Designing a minibinder against CcmA

The site on CcmA, a cell shape determination protein from Azospira, poses a problem of mixed chemistry. Its strands and loops set hydrophobic side chains among histidines, hydroxyl groups and carboxylates, so a binder has to cover nonpolar surface while accommodating the polar groups beside it.

The target sequence is: MKNIKGSRFGSGGLPPMQGVIPASATLHGDLEFSGGLWVDGHVRGDLRGREGQDPVLVINHDASIKGHLIADHIIVHGTVSGGIEARASLTLGPSARVRGGHIRYGEVSIAEGATVSGQMHCTALPGEAPAATEAPRRVTKVRSAG

The starting minibinder, 63 residues long, is: SSFFENLKEASKKFDELLEKAKKGNVEFKFELMGKEFEYKGSSDKEEIEEFYKKVLQFIFENA

The predicted pose of the binder on its target:
Amino acid sequence: MKNIKGSRFGSGGLPPMQGVIPASATLHGDLEFSGGLWVDGHVRGDLRGREGQDPVLVINHDASIKGHLIADHIIVHGTVSGGIEARASLTLGPSARVRGGHIRYGEVSIAEGATVSGQMHCTALPGEAPAATEAPRRVTKVRSAG
Amino acid sequence: SSFFENLKEASKKFDELLEKAKKGNVEFKFELMGKEFEYKGSSDKEEIEEFYKKVLQFIFENA
């Protein structure tokens, strides 16, 4: 059994930003990772963070992904064409461009300027405080004409 | 969650820093999780990205 590292340790834990896909690179194929993955380049395939390892995926401004993103926390500054499964949280920066079929998250932040096209599904458990949002009307109402 | 709020704030500061850096050398300061972060350097995107990675590293290590 491999113990979880870098999630709740406090001191001496594993560095969470272990992986980098550089701007000059294009990855063809799927990648499974743990901890943090920083993407500056291009990916044609799926990026899958190992469950129970607190995976964080950062898509930088110039990066482009064509495929599915699966992680606990996903931060998008660049372009994603494909599905997103952010098991806990999704953050879309102002330059984010997301064109996907299904976008799943527990919590979400969408900056002014971000473009999102697709079906958004909040997977937060019952008992979360969704009353401050008319979430289906505010979040899932994505304009494709934009 | 406080972890999500910190990731969100770090992302916002990164974008703010990139915007300020469009005009050349930049000084940029903010506080997150009780720590003051300061960037004082060039508009080099790679240098700014290294700073952002340090902020994320701090969030992960202290979450």

Every structure here is predicted, and every outcome is computed from those structures rather than measured.

Two binder helices meet the site. On helix 1, F3 and L7 lie against target H73, F4 covers target S89 and E107 to S109, and F14 reaches target H61 and H77. On helix 2, Y52, K53 and L56 gather around target W38, while F60 touches target M17 and V56. Each candidate is made from, and compared with, the best design so far, called the reference. Residues belong to the binder unless marked as the target's.

1. K8Q+L56E is predicted to destabilize the complex greatly and is dropped. In the reference, K8 rests on target S109 and L56 on target M17 and W38. The candidate cannot be placed reliably. Burying a carboxylate between methionine and tryptophan is a plausible cost, though the two replacements are not separated.

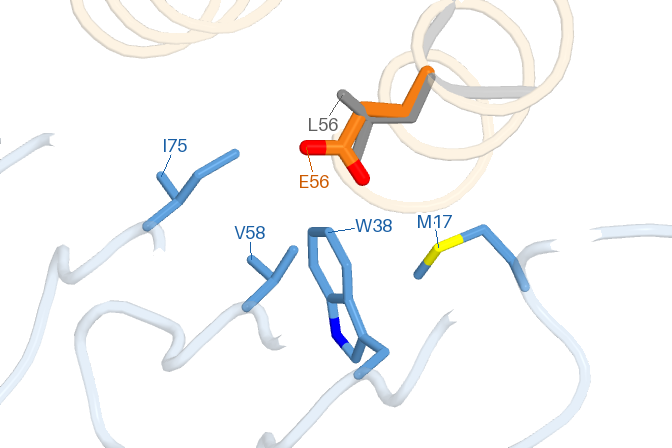
L56E is overlaid on the reference pose, with the old side chain gray, the new one orange, and target M17, W38, V58 and I75 blue. The close-ups each come from a single predicted structure, whose polar contacts are dashed; some don't hold up in repeat predictions, and the text doesn't count them.

2. K45S+Q57N leaves predicted stability about unchanged, so the reference stays. Serine gives up the salt bridge from K45 to target D62. N57 keeps the contact with target P16 and adds target M17, including a hydrogen bond to its backbone, while F60 gains a main-chain hydrogen bond with target L14. Losses and gains may cancel.

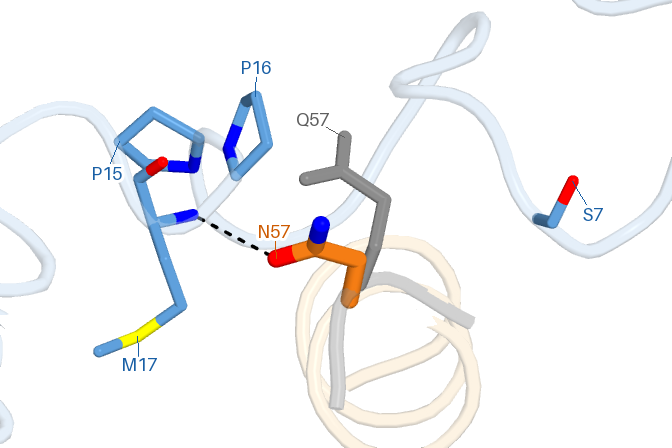
Q57N is shown with target P15, P16 and M17.

3. S11A+K53M is expected to give a weaker binder and is set aside. S11 only grazes target H77 and T91, whereas K53 lies against target W38. Both replacements remove a polar group, but without a dependable pose the contacts cannot tell us which matters.

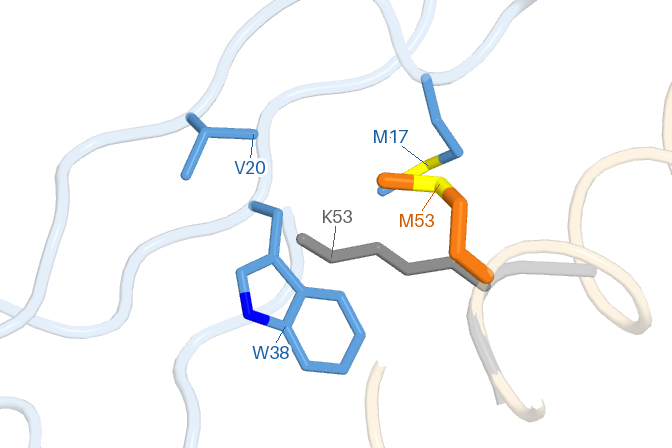
K53M is overlaid on the reference pose beside target M17, V20 and W38.

4. S11Y is inferior by the score and is not kept. The candidate's placement is uncertain. Since even serine brushes target H77 and T91, there may be too little room for a phenol ring.

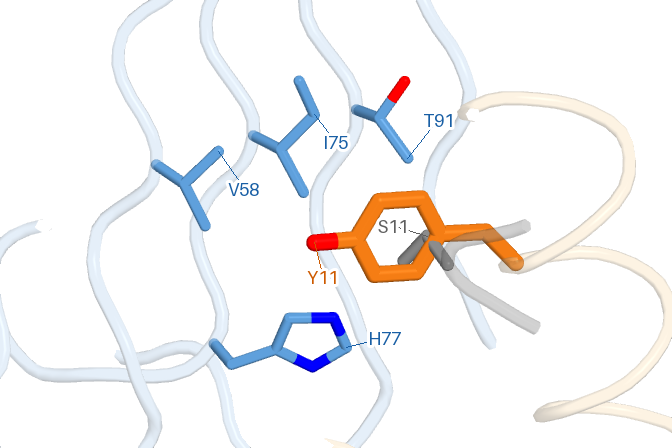
S11Y appears with target V58, I75, H77 and T91.

5. F60M is predicted to stabilize the complex greatly, and this candidate becomes the reference. Phenylalanine touches target M17 and V56; methionine keeps the valine contact and reaches target G35. A flexible, unbranched hydrophobic chain probably follows the surface beside this glycine better than a rigid ring does.

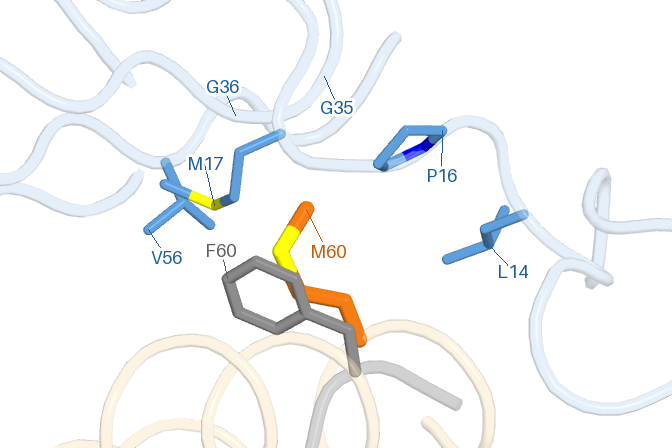
F60M is shown among target M17, G35, G36 and V56.

6. F4L is expected to hurt badly and is rejected. The ring spans target S89, E107, V108 and S109, but leucine reaches only target E107 and V108, and the backbone hydrogen bond between S1 and target E107 disappears. Hydrophobicity alone seems insufficient here: this stretch of strand appears to suit a broad, flat side chain.

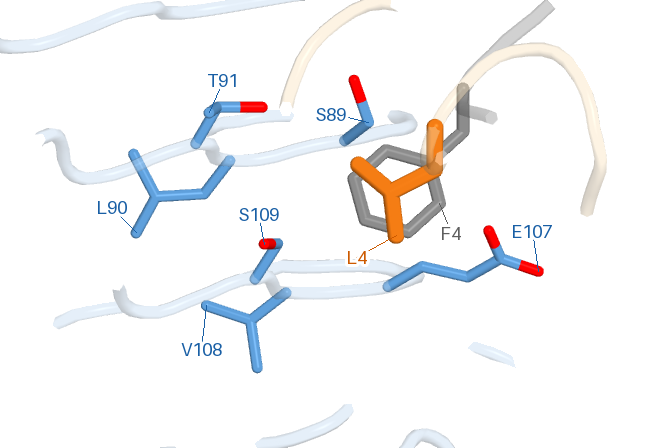
F4L is drawn with target S89, E107, V108 and S109.

7. With F14Y+D15E+Y52V we expect a stronger binder, and all three replacements are carried forward. Y14 retains the contacts with target H61 and H77, adds target W38, and hydrogen bonds to target N60 and H61. E15, a methylene longer than aspartate, still touches target P94 and now hydrogen bonds to both histidines. V52 keeps target W38 but loses Y52's packing and hydrogen bond with target H77, which gains a bond from S11. The new polar contacts plausibly drive the gain, although no replacement is isolated.

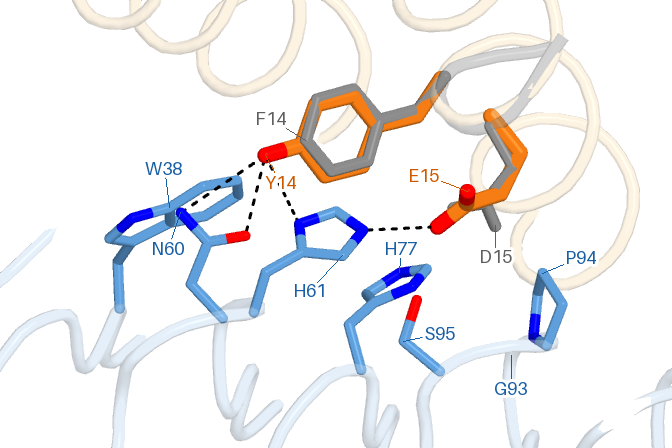
F14Y and D15E are shown with target W38, N60, H61, H77 and P94.

8. E15Y+E49V+M60L is far inferior by the score, and the reference stands. No trustworthy pose emerges. The replacements put at risk E15's hydrogen bonds to target H61 and H77, E49's bond to target N60, and M60's fit against target G36 and V56. Any of these could contribute.

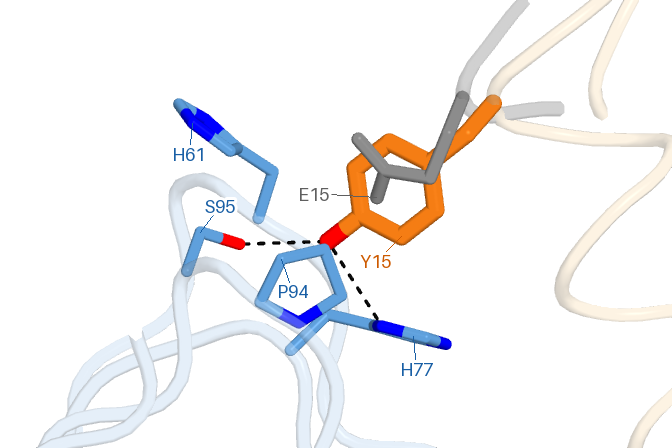
E15Y appears beside target H61, H77 and P94.

9. S1H+M60H is expected to give a much weaker binder and is discarded. In the reference, S1 hydrogen bonds to target E107 and M60 sits on target G36 and V56. A rigid, polar imidazole may be a poor substitute for methionine, but the pose is unresolved and S1H may share the blame.

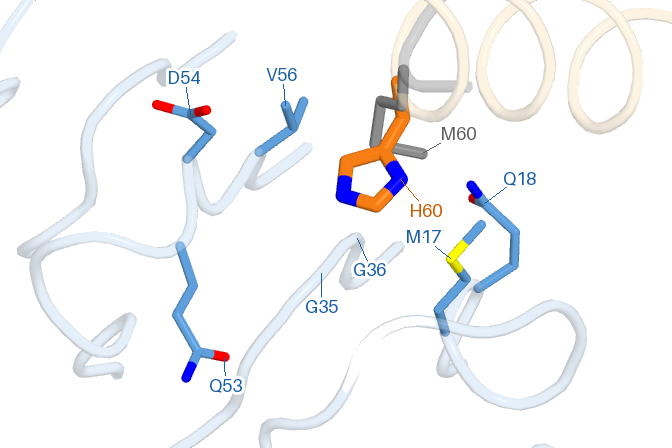
M60H is overlaid on the reference pose near target G35, G36 and V56.

10. K45R+E49N is predicted to stabilize the complex and gives the next reference. Arginine preserves the salt bridge to target D62. N49 stays against target W38 and, while losing the hydrogen bond to target N60, removes a negative charge from beside target D40. Y14 also settles against target N60. Relief of repulsion is a reasonable reading, though arginine may contribute too.

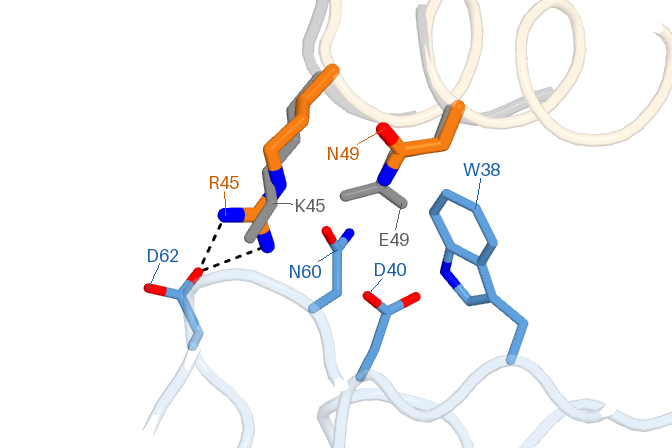
E49N and K45R are drawn with target W38, D40, N60 and D62.

11. K8D is about level by the score and is not adopted. Lysine's packing against target S109 gives way to a hydrogen bond with the same residue, and E61 picks up target P16. Tolerance of a charge reversal suggests that position 8 need not be positive.

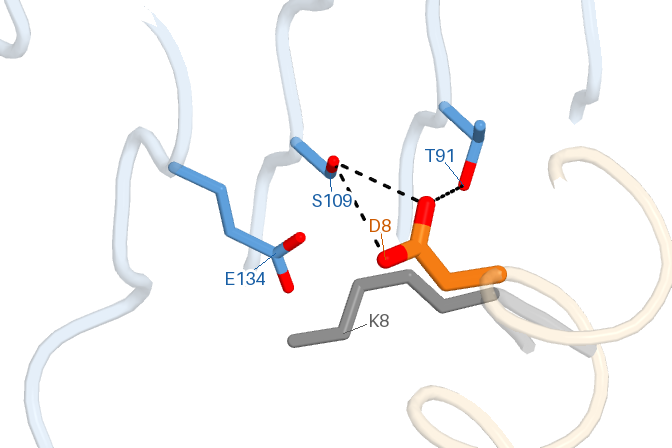
K8D is shown near target T91, S109 and E134.

12. E9I+V52Y is expected neither to help nor to hurt appreciably, so the reference holds. Position 9 makes no persistent target contact with either side chain. Y52 keeps target W38 and recovers its packing and hydrogen bond with target H77, and N49 bonds to target N60. However, Y14 loses its packing against target W38 and N60, which may offset those gains.

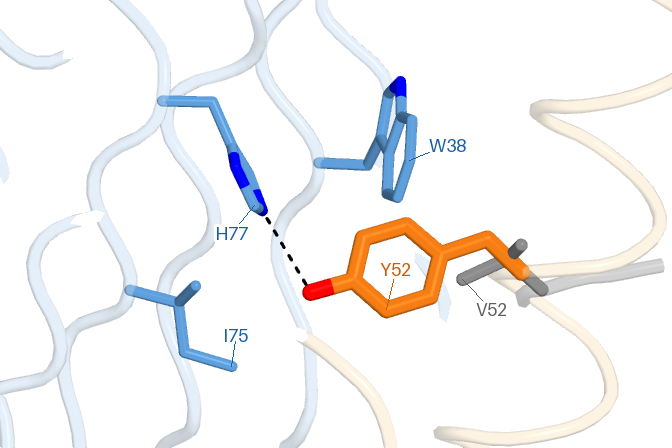
V52Y appears with target W38, I75 and H77.

13. For K8L+K53R the prediction is a strongly destabilized complex, and neither replacement is kept. Position 8 moves from target S109 to target I75, while R53 loses lysine's contact with target W38. The binder shifts, so that F3 leaves target H73 for target G35 and G36, and F4 trades target S89 for target V56. Either replacement could be responsible for the movement.

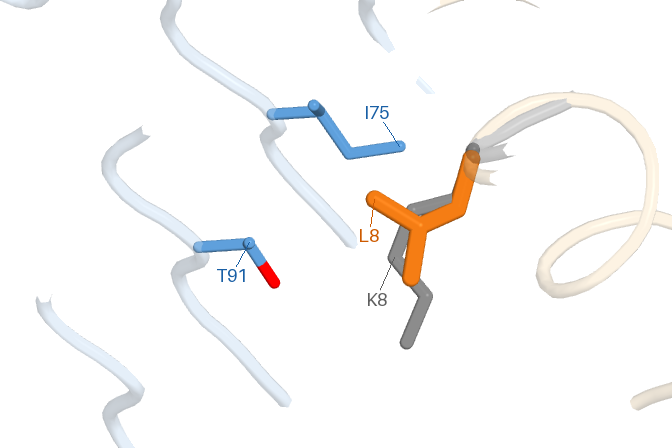
K8L is shown with target I75 and T91, with the old binder overlaid on the new pose.

14. F3N+M60F is expected to hurt severely and is dropped. F3 covers target V56 and H73, whereas N3 touches target G35; position 60 moves from target G35 and V56 to target Q18, G19 and G36. Again the binder slides, taking F4 off target S89 and E107. This reverses the favorable replacement of candidate 5, so the separate cost of losing F3 is unknown.

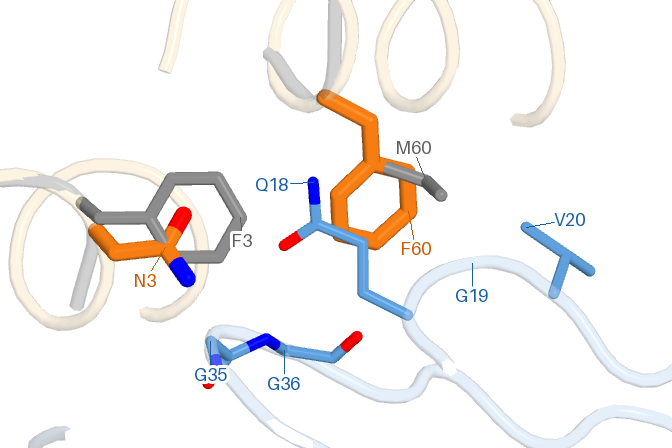
M60F and F3N are drawn with target Q18, G19, G35 and G36, with the old binder overlaid on the new pose.

15. S11A+V52Y is superior by the score and becomes the reference. Like serine, A11 only skims target I75, H77 and T91. Y52 regains its packing and hydrogen bond with target H77, and M60 adds packing and a main-chain hydrogen bond with target L14, although Y14 and L56 release target W38. Comparison with candidate 12 hints that alanine helps alongside Y52, but its own contacts do not show why, and it was also part of the loss in candidate 3.

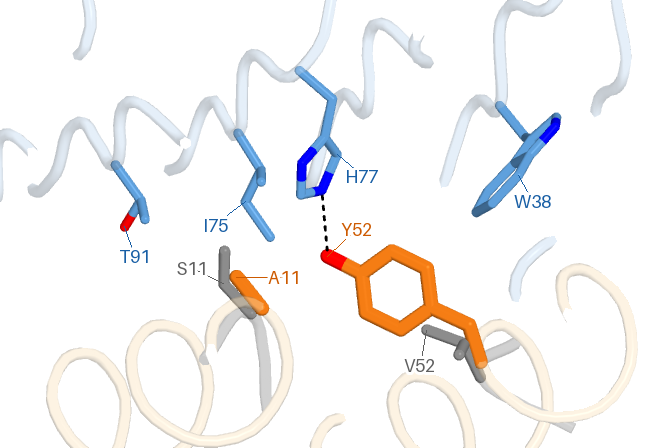
V52Y and S11A are shown with target W38, I75, H77 and T91.

16. F4N+E15S is expected to make a far weaker binder and is rejected. N4 hydrogen bonds to target H73 and E107 but no longer covers target V108 and S109. S15 keeps target P94 yet loses glutamate's bonds to target H61 and H77, and S1 lets go of target E107. The new hydrogen bonds apparently cannot repay the losses along helix 1.

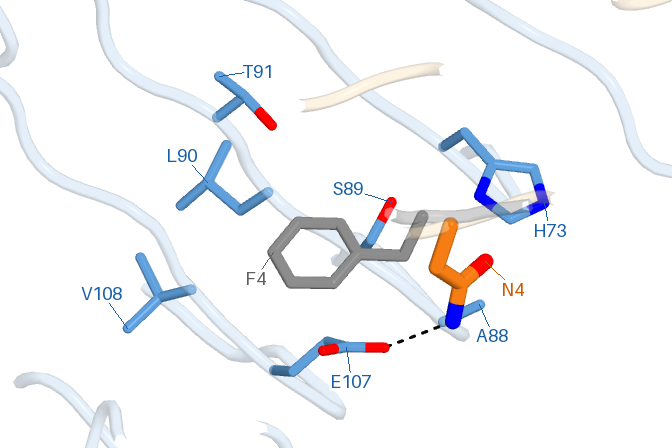
F4N appears among target H73, S89, E107 and V108.

17. L18M+L56F+E61S is predicted to destabilize the complex sharply, leaving the reference in place. M18 retains target H61, and S61 loses glutamate's faint contact with target G12 to L14. F56 exchanges target M17 for target G36, W38, V56 and V58, but S1, F3 and F4 each lose a contact. The larger ring may pry helix 1 out of position, though it is not tested alone.

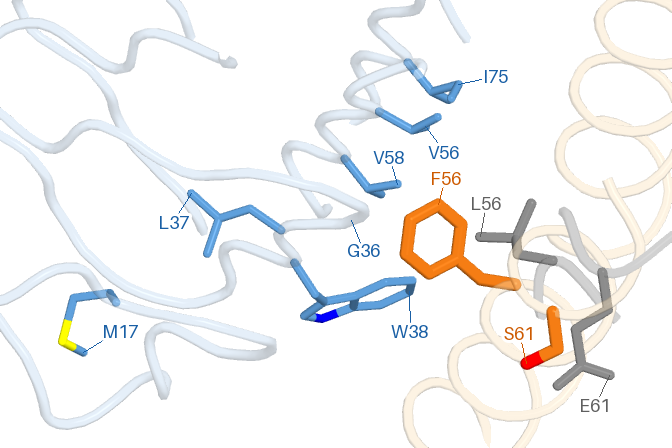
L56F and E61S are drawn with target M17, G36, W38, V56 and V58.

Candidate 15 is the best design overall. It carries S11A+F14Y+D15E+K45R+E49N+F60M, with position 52 back at its original tyrosine. Its interface is confidently modelled, and it is expected to be a much stronger binder than the starting design.

Its sequence is: SSFFENLKEAAKKYEELLEKAKKGNVEFKFELMGKEFEYKGSSDREEINEFYKKVLQFIMENA

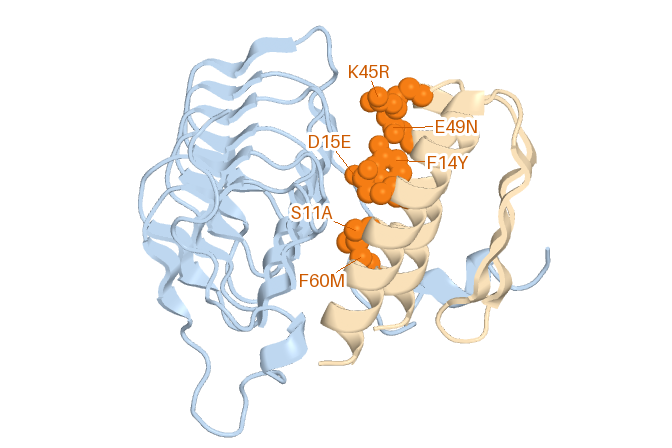
The final complex has the target in pale blue and the binder in pale orange, with side chains that differ from the start as orange spheres.

On helix 1, the predictions favor a broad aromatic side chain at position 4, over target S89 and E107 to S109, where even leucine falls well short. The best design also keeps hydrophobic F3 and L7 against target H73, and S1 bonded to target E107. Position 11 appears to suit a small residue, while Y14 and E15, introduced together, supply hydrogen bonds to target N60, H61 and H77.

On helix 2, the clearest predicted preference is for flexible methionine at position 60, against target L14 and V56. Evidence from combined replacements also supports a positive residue at 45 facing target D62, a neutral amide at 49 near target D40, and retention of K53 and L56 against target W38 and M17. Y52 bridges target W38 and H77, although valine is tolerated. The predictions argue against shrinking F4 or putting a large ring at 11 and, less certainly, against shortening E15 or adding charge or bulk at 56. New contacts tend not to pay when they come at the expense of those at the start of helix 1.